# Nanobody mutations against a Spirochaetota DUF2442 domain-containing protein

Target sequence: MKKGVCMNKPKPFQVVPTDNYSVYLYYDNGEIRLYDCTWILNQGGVFTRIHNIESFKRLCTLMNGTLAWDISERRDPYNCIDVCPDTVYDESVRTGKDPLQRLA

Starting nanobody, numbered sequentially along the chain: EVQLQASGGGLVQAGGSLRLSCAASGSISSFPRLAWYRQSPGKERELVAKSGYGTIELADSVKGRFTISNDAAKNTVDLQMNSLKPEDTAVYYCNAKRFHEDGRRIRIRSVWGQGTQVTVSS

Structure prediction before any mutation:
């Protein structure tokens, strides 16, 4: 049955935060995408933990199969901020930049 | 779950105007940021406009022609499109982020409205 097949969207395997609250994501289909995370700066509560750019970058990681910030600092998958993988892929922009020089 | 519904698309001559509306089934104030995207055939979806918490961002290609605004009384986010060009032809989608809390985990997930077709004839 092909009705409403869940998207075969690529999976991210590496994230690289920037100094301007964006994150590069490397996908298993070879794409590199840039995702704008500046919306975090308008959120209170637990998001204040990543308002400082150094904390934003330090806590940025992959958890739960997607872009996340490890609020627990102990990789507790139930104590983090994460973004649905479909959301990240759909709202990021394809880029030719390769900050880790992983692609030939 | 909260649903978004985009409306107001149609056929219009170049130079004309359209107003798109994005209605939410829940309180619009529960969305920290609402956005409009568009997608032309063969192209990747692109951000057109976003609004939230007193900030507005417009794509360079629509600055000076499009305006985004919230209508709290109607519980909508509207996109006013003026001076339309054939290259504005696309399916327009509205989008909002939802924050789902599960204990100490917060997951951000976008909610998308159904698209509305805008066709600008020359």
């Amino acid at each position: 049955m092909k009705k409403g097949v869940c998207m075969n969207k690529p999976k991210p395997f590496q994230v690289v935060p920037t100094d301007n609250y964006s994150v590069y994501l490397y996908y298993d289909n070879g794409e590199i995408r840039l995702y704008d995370c500046t919306w975090i700066l308008n959120q209170g509560g637990v998001f204040t933990r990543i308002h400082n750019i150094e904390s934003f970058k330090r806590l940025c990681t992959l958890m739960n199969g997607t872009l996340a910030w490890d609020i627990s600092e102990r990789r507790d998958p139930y104590n983090c901020i994460d973004v649905c993988p479909d959301t990240v892929y759909d709202e990021s922009v394809r880029t030719g930049k390769d900050p880790l020089q992983r692609l030939a | 779950e909260v649903q978004l519904q985009a409306s107001g698309g149609g056929l219009v001559q170049a130079g004309g105007s359209l107003r798109l509306s994005c209605a939410a089934s829940g309180s619009i104030s529960s969305f920290p940021r609402l956005a409009w995207y568009r997608q032309s055939p063969g192209k990747e979806r692109e951000l057109v406009a976003k609004s939230g918490y007193g900030t507005i961002e417009l794509a360079d290609s629509v600055k000076g022609r499009f305006t985004i605004s919230n209508d709290a009384a109607k519980n909508t986010v509207d996109l006013q499109m003026n001076s339309l060009k054939p290259e504005d032809t696309a399916v327009y989608y509205c989008n909002a982020k939802r924050f789902h809390e599960d204990g100490r985990r917060i997951r951000i997930r976008s909610v998308w409205g159904q698209g509305t077709q805008v066709t600008v004839s020359s």

All structures and effects on binding here come from computational prediction, and none has been measured.

## Round 1: F99->Y + R105->N

In the binder's CDR3, F99 rests against target W39, Q43 and F47, while R105 touches target N64, pairs backbones with Y78 and forms a salt bridge with D82. What happens when they become tyrosine and asparagine?

Binding is predicted to weaken sharply, and the complex cannot be modelled reliably. A hydroxyl in a hydrophobic spot or the loss of arginine's reach could be responsible. The starting design remains the parent for the next mutation.

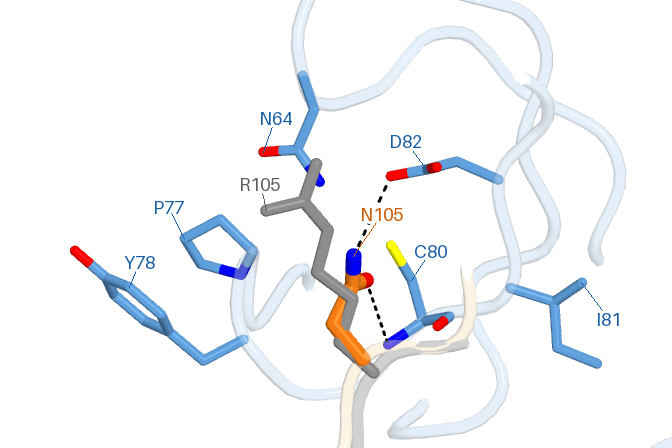
R105->N near target N64, Y78 and D82, with the old side chain gray, the new one orange and target residues blue. Here and below, any dashes link polar atoms that lie close in one sampled model; some don't hold up in repeat predictions, and the text doesn't count them.

## Round 2: P32->S

P32 in CDR1 only grazes target Q43. How does serine compare?

The variant is expected to be a weaker binder and is dropped. Serine still grazes Q43, but binder W112 loses touch with target E91. Proline may help by stiffening the loop.

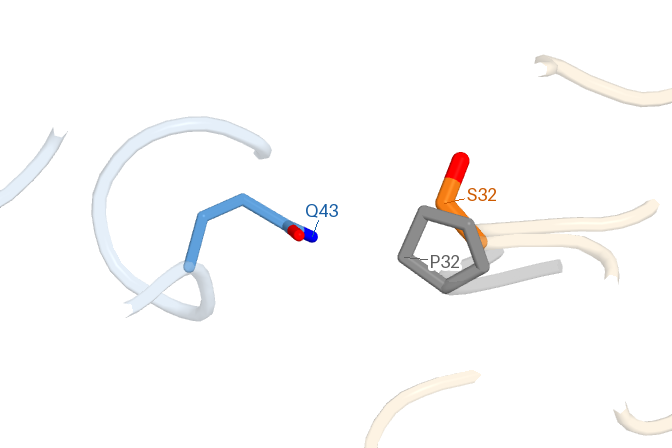
P32->S beside target Q43.

## Round 3: S110->Y

S110 in CDR3 lies against target T87, bonds to it through the backbone and hydrogen-bonds to target E91. What does tyrosine do here?

It is predicted to weaken binding greatly, leaving no dependable structure. The ring probably cannot fit so close to the target's helix. The parent stays.

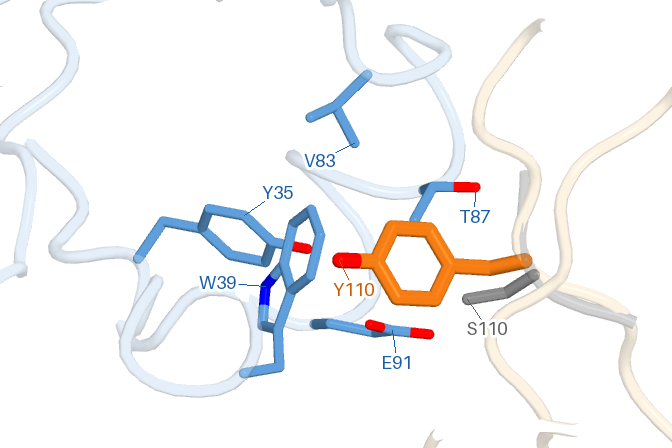
S110->Y laid onto the parent's pose, with target Y35, W39, T87 and E91.

## Round 4: Y53->N

Y53 in CDR2 leans on target N42. What if it becomes asparagine?

Predicted binding is about the same, so tyrosine is retained. Asparagine also touches N42, suggesting that this polar neighbour does not need an aromatic partner.

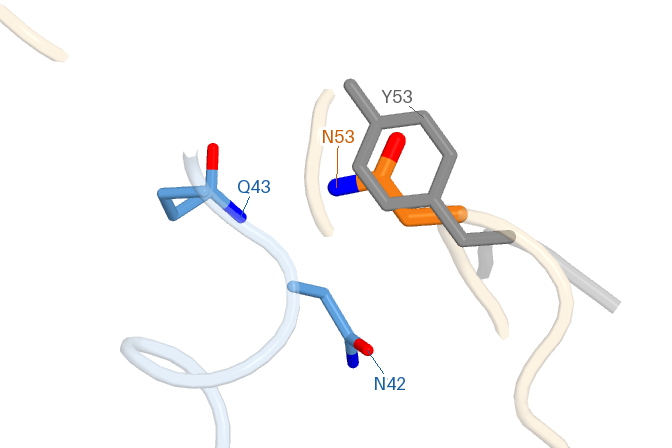
Y53->N with target N42 and Q43.

## Round 5: F99->W + R104->G

Binder F99 meets target W39, Q43 and F47, and R104, also in CDR3, touches target N79. How do a larger ring and a glycine fare together?

The pair is predicted to weaken binding and is set aside. Tryptophan keeps the same partners and G104 forms backbone hydrogen bonds with target Y78 and C80, but binder I106 loses contact with target F47. Either added bulk or added flexibility might disturb the loop.

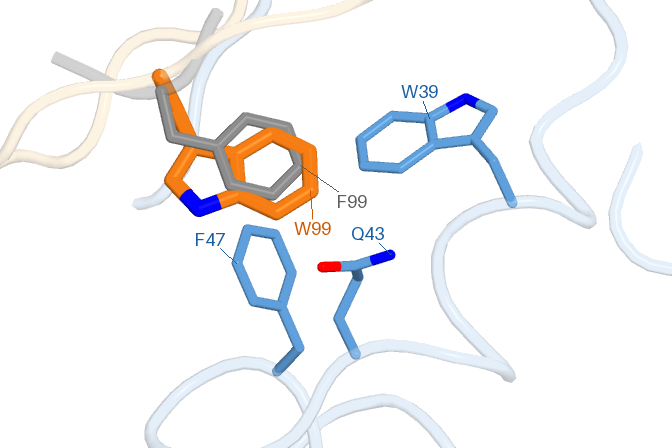
F99->W among target W39, Q43 and F47.

## Round 6: F99->I + R105->H

What if binder F99, against target W39, Q43 and F47, becomes isoleucine, while R105, against target N64, Y78 and D82, becomes histidine?

This variant is expected to be a stronger binder and becomes the parent. I99 touches Q43 and F47 but not W39. H105 keeps the backbone bond to Y78, lies against Y78 and D82, and hydrogen-bonds to D82 in place of the salt bridge.

Binder R104 gains a backbone bond to target C80 and I106 reaches target I81, although W112 leaves target E91. The smaller side chains may let CDR3 settle along the target's strand, but neither mutation can be credited alone.

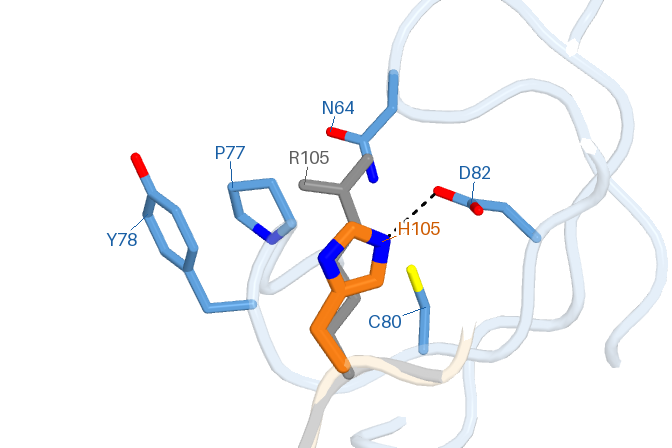
R105->H with target N64, Y78 and D82.

## Round 7: I106->V + S110->D

In CDR3, I106 nestles against target V46, F47 and I81 and pairs backbones with C80 and D82. Binder S110 bonds to target T87 and E91. What follows from valine and aspartate?

A much weaker binder is expected, with no trustworthy placement on the target, so the parent stands. Aspartate would bring a negative charge next to E91, a plausible cause, though the shorter valine may contribute.

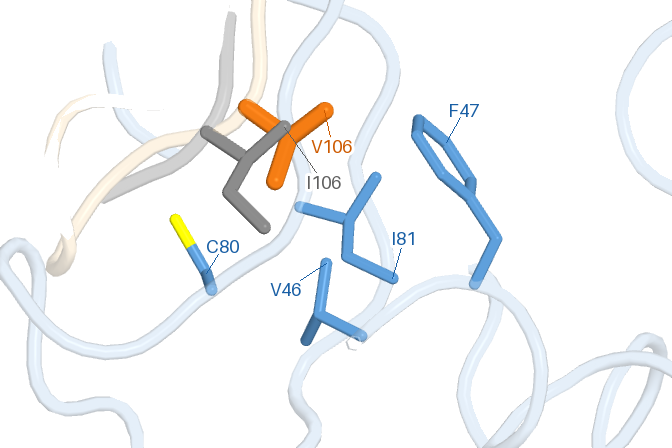
I106->V near target V46, F47 and I81.

## Round 8: R33->Q

The binder's R33, in CDR1, lies against target W39 in this parent. What does glutamine change?

It is predicted to strengthen binding, and the variant becomes the parent. Q33 only brushes W39, so the contacts do not explain the gain. Perhaps it helps to remove a long, charged side chain that had no acidic partner on the target.

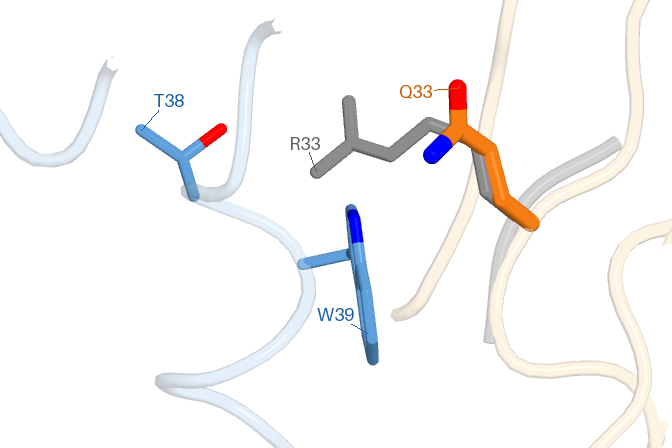
R33->Q beside target T38 and W39.

## Round 9: S110->N

Binder S110 hydrogen-bonds to target E91 and, through its backbone, to T87. How does asparagine compare?

Binding is predicted to weaken, so serine stays. N110 keeps the bonds and presses against both residues. Among other shifts, binder K97 loses its hydrogen bond to target Y35, and P32 leaves target Q43. Even modest extra bulk may nudge the binder out of position.

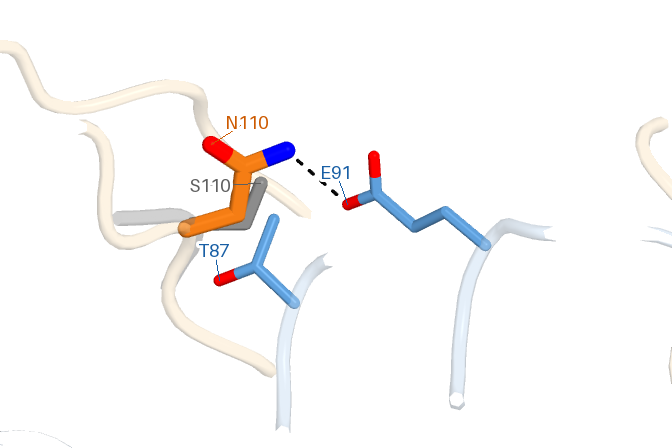
S110->N with target T87 and E91.

## Round 10: I106->K

Binder I106 covers target V46, F47 and I81 and pairs backbones with C80 and D82. What happens with lysine?

Little change in binding is predicted, and the parent is kept. Lysine preserves these contacts, while binder H105 gains a contact with target C80 and R104 loses its backbone bond there. Lysine's hydrocarbon stem can probably stand in for isoleucine while its charge stays exposed.

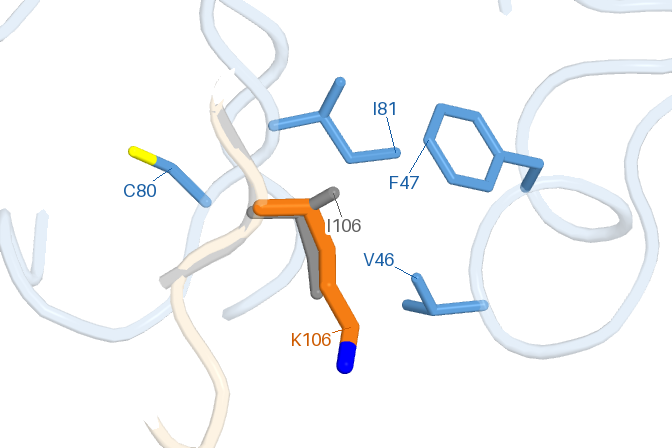
I106->K against target V46, F47 and I81.

## Round 11: P32->L + R107->L

Binder P32 now rests on target Q43. R107 in CDR3 forms a salt bridge with target D82 and touches C84. What do two leucines do?

Together they are predicted to weaken binding, and neither is kept. L32 touches target W39 and Q43, and L107 touches D82, V83 and C84. The salt bridge disappears, binder I99 leaves Q43, and R104 loses its backbone bond to target C80. Losing proline may again matter, as may leaving D82 beside a nonpolar side chain.

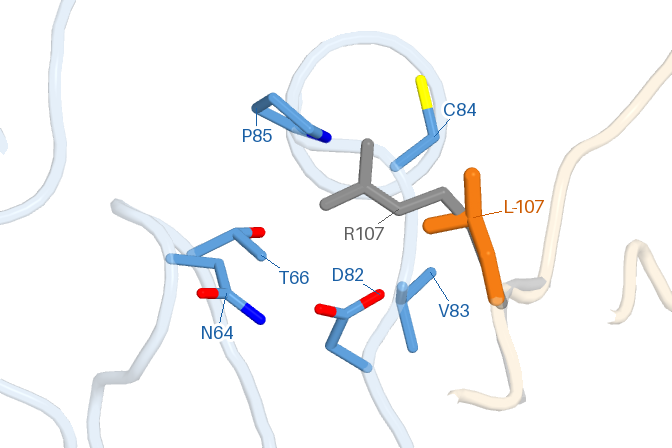
R107->L near target D82, V83 and C84.

## Round 12: R104->L

Binder R104 touches target N79 and pairs backbones with C80. What is the effect of leucine?

The variant is expected to bind about as well as the parent, which stays. Leucine keeps both interactions, so arginine's charge seems dispensable here.

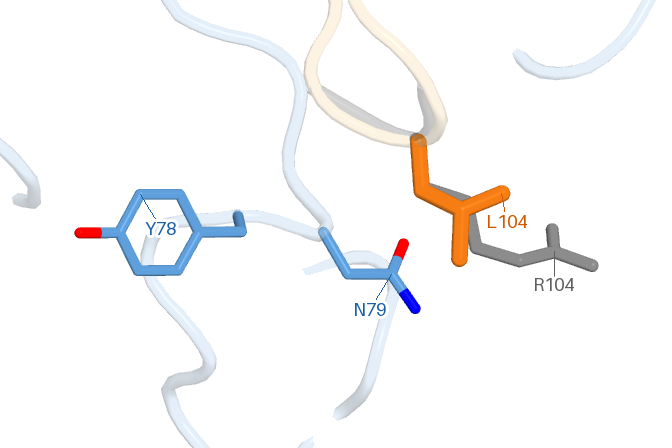
R104->L beside target Y78 and N79.

## Round 13: R104->N + I106->Y

Binder R104 touches target N79, I106 touches V46, F47 and I81, and both bond to the backbone of the target's strand. How do asparagine and tyrosine fare?

Predicted binding hardly moves, and the parent is unchanged. N104 keeps arginine's contacts. Y106 loses F47 but retains V46, I81 and the backbone bonds. That pairing, which needs no particular side chain, may explain the tolerance.

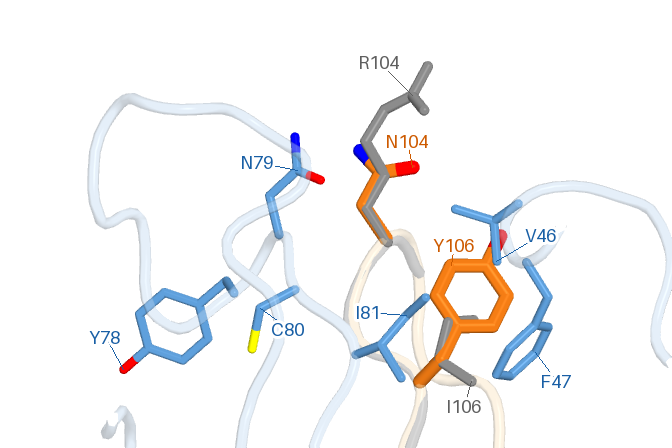
R104->N + I106->Y with target V46, F47, N79, C80 and I81.

## Round 14: K97->L

K97 in CDR3 hydrogen-bonds to target Y35, lies against W39 and forms a salt bridge with E91. What if it becomes leucine?

The expected effect on binding is roughly neutral, so lysine remains. L97 keeps only W39, and binder E44 loses its salt bridge to target R33. New contacts may compensate: binder Y53 and S110 gain hydrogen bonds to target N42 and T87, respectively, and W112 returns to E91.

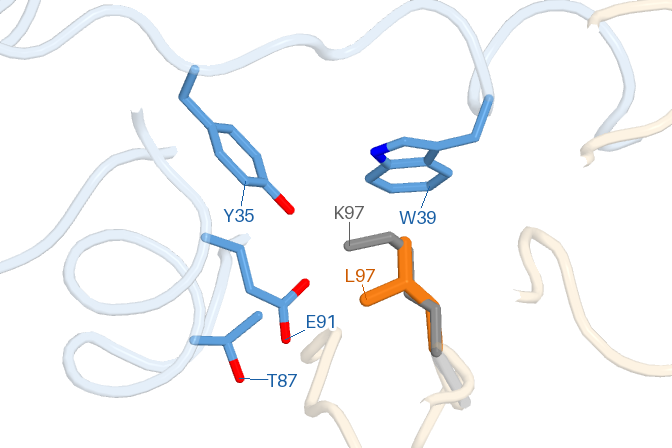
K97->L among target Y35, W39 and E91.

## Round 15: S110->G

Binder S110 bonds to target T87 through its backbone and also to E91. What happens with no side chain at all?

Binding is predicted to stay about level, and the parent holds. Glycine keeps the T87 bond and loses the one to E91. Small size therefore seems to matter more than serine's hydroxyl.

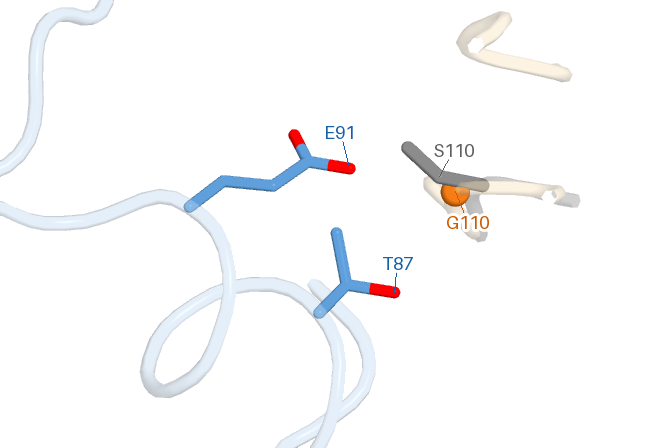
S110->G with target T87 and E91.

## Round 16: Y53->R + S110->F

Binder Y53 rests against target N42 and Q43, and S110 bonds to T87 and E91. What comes of arginine and phenylalanine?

They are predicted to weaken binding severely, yield no reliable complex and are discarded. Phenylalanine is the likelier cause, since tyrosine alone at 110 has a similar effect, but a role for arginine cannot be excluded.

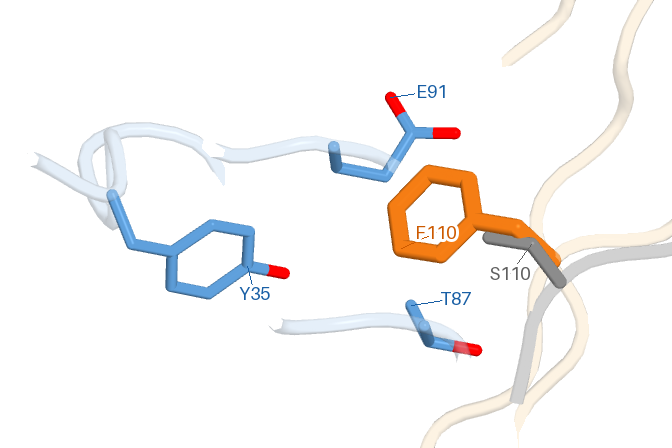
S110->F near target Y35, T87 and E91.

## Round 17: I106->S + I108->T

Binder I106 touches target V46, F47 and I81, and its CDR3 neighbour I108 touches W39, F47 and V83. Between them they pair backbones with C80, D82 and C84. How do serine and threonine compare?

A far weaker binder is expected, with no convincing docked structure, so both isoleucines stay. Small polar side chains probably leave this hydrophobic surface poorly covered, though their separate effects are unknown.

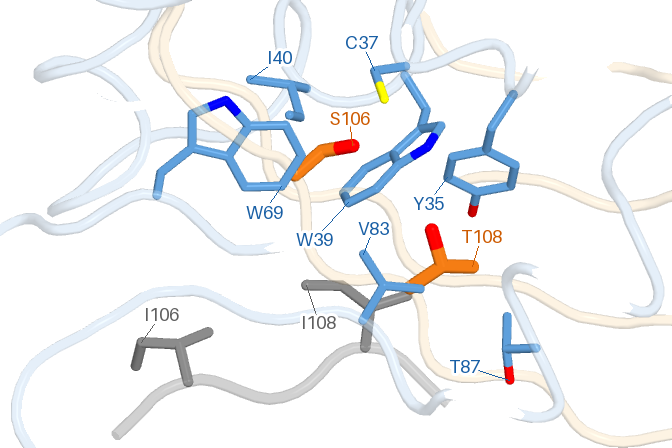
I106->S + I108->T laid onto the parent's pose, with target Y35, W39, I40, W69 and V83.

## Round 18: R107->T

Binder R107 forms a salt bridge with target D82 and touches C84. What does threonine do?

No clear difference in binding is predicted, and arginine is kept. T107 loses C84 but hydrogen-bonds to D82, suggesting that a neutral donor can serve this aspartate.

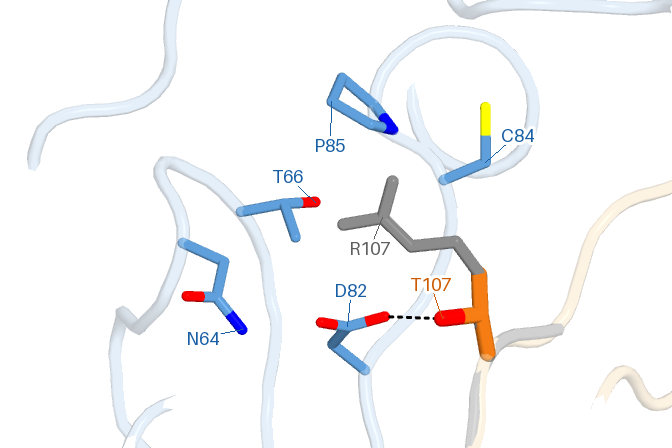
R107->T near target T66, D82 and C84.

## Round 19: R104->L + R107->T

Binder R104 meets target N79 and C80, and R107 meets D82 and C84. What happens when leucine and threonine replace them together?

The variant is expected to be a comparable binder, so the parent stays. L104 touches N79 but loses the backbone bond to C80, and T107 again hydrogen-bonds to D82. Neither positive charge appears essential.

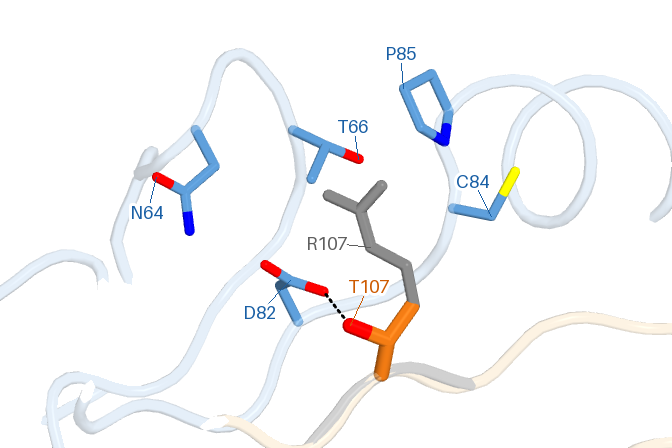
R107->T with target N64, D82 and C84.

## What this target wants

The best design is the round 8 parent, carrying R33->Q + F99->I + R105->H. Its interface is modelled with confidence, and it is expected to be a much stronger binder than the starting nanobody.

Final sequence: EVQLQASGGGLVQAGGSLRLSCAASGSISSFPQLAWYRQSPGKERELVAKSGYGTIELADSVKGRFTISNDAAKNTVDLQMNSLKPEDTAVYYCNAKRIHEDGRHIRIRSVWGQGTQVTVSS

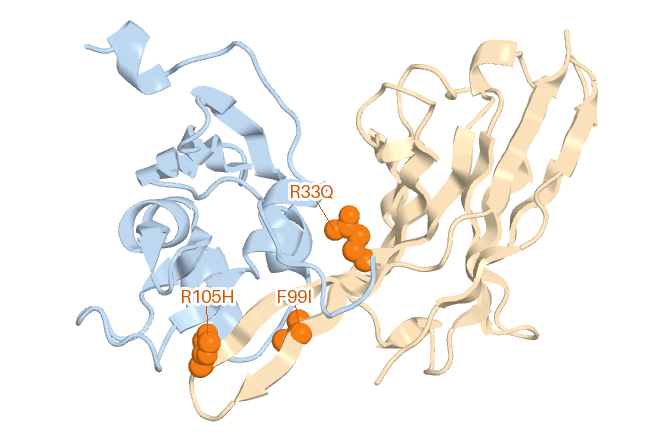
The final complex, with the target pale blue, the binder pale orange and the side chains that differ from the start as orange spheres.

The predictions favor a CDR3 that runs along the target's Y78 to C84 stretch, with binder positions 104, 105, 106 and 108 supplying backbone hydrogen bonds. Side chains at 106 and 108 cover target W39, V46, F47, I81 and V83. Isoleucine suits both, and 106 also accepts long or aromatic residues, but making both small and polar is strongly disfavored.

Isoleucine at binder 99 and histidine at 105 are favored as a pair. Target D82 appears to prefer polar partners, such as H105 and arginine or threonine at 107. Binder 104 accepts arginine, leucine or asparagine, 97 accepts leucine and 53 accepts asparagine. In CDR1, the predictions favor proline at 32 and glutamine over arginine at 33.

Outside these loops, binder E44 forms salt bridges with target R33 and R94, and K50 with target D36, though neither position is mutated here. The clearest restriction is at binder 110, beside target T87 and E91: the predictions favor serine or glycine, and every variant with a larger residue there is expected to bind more weakly.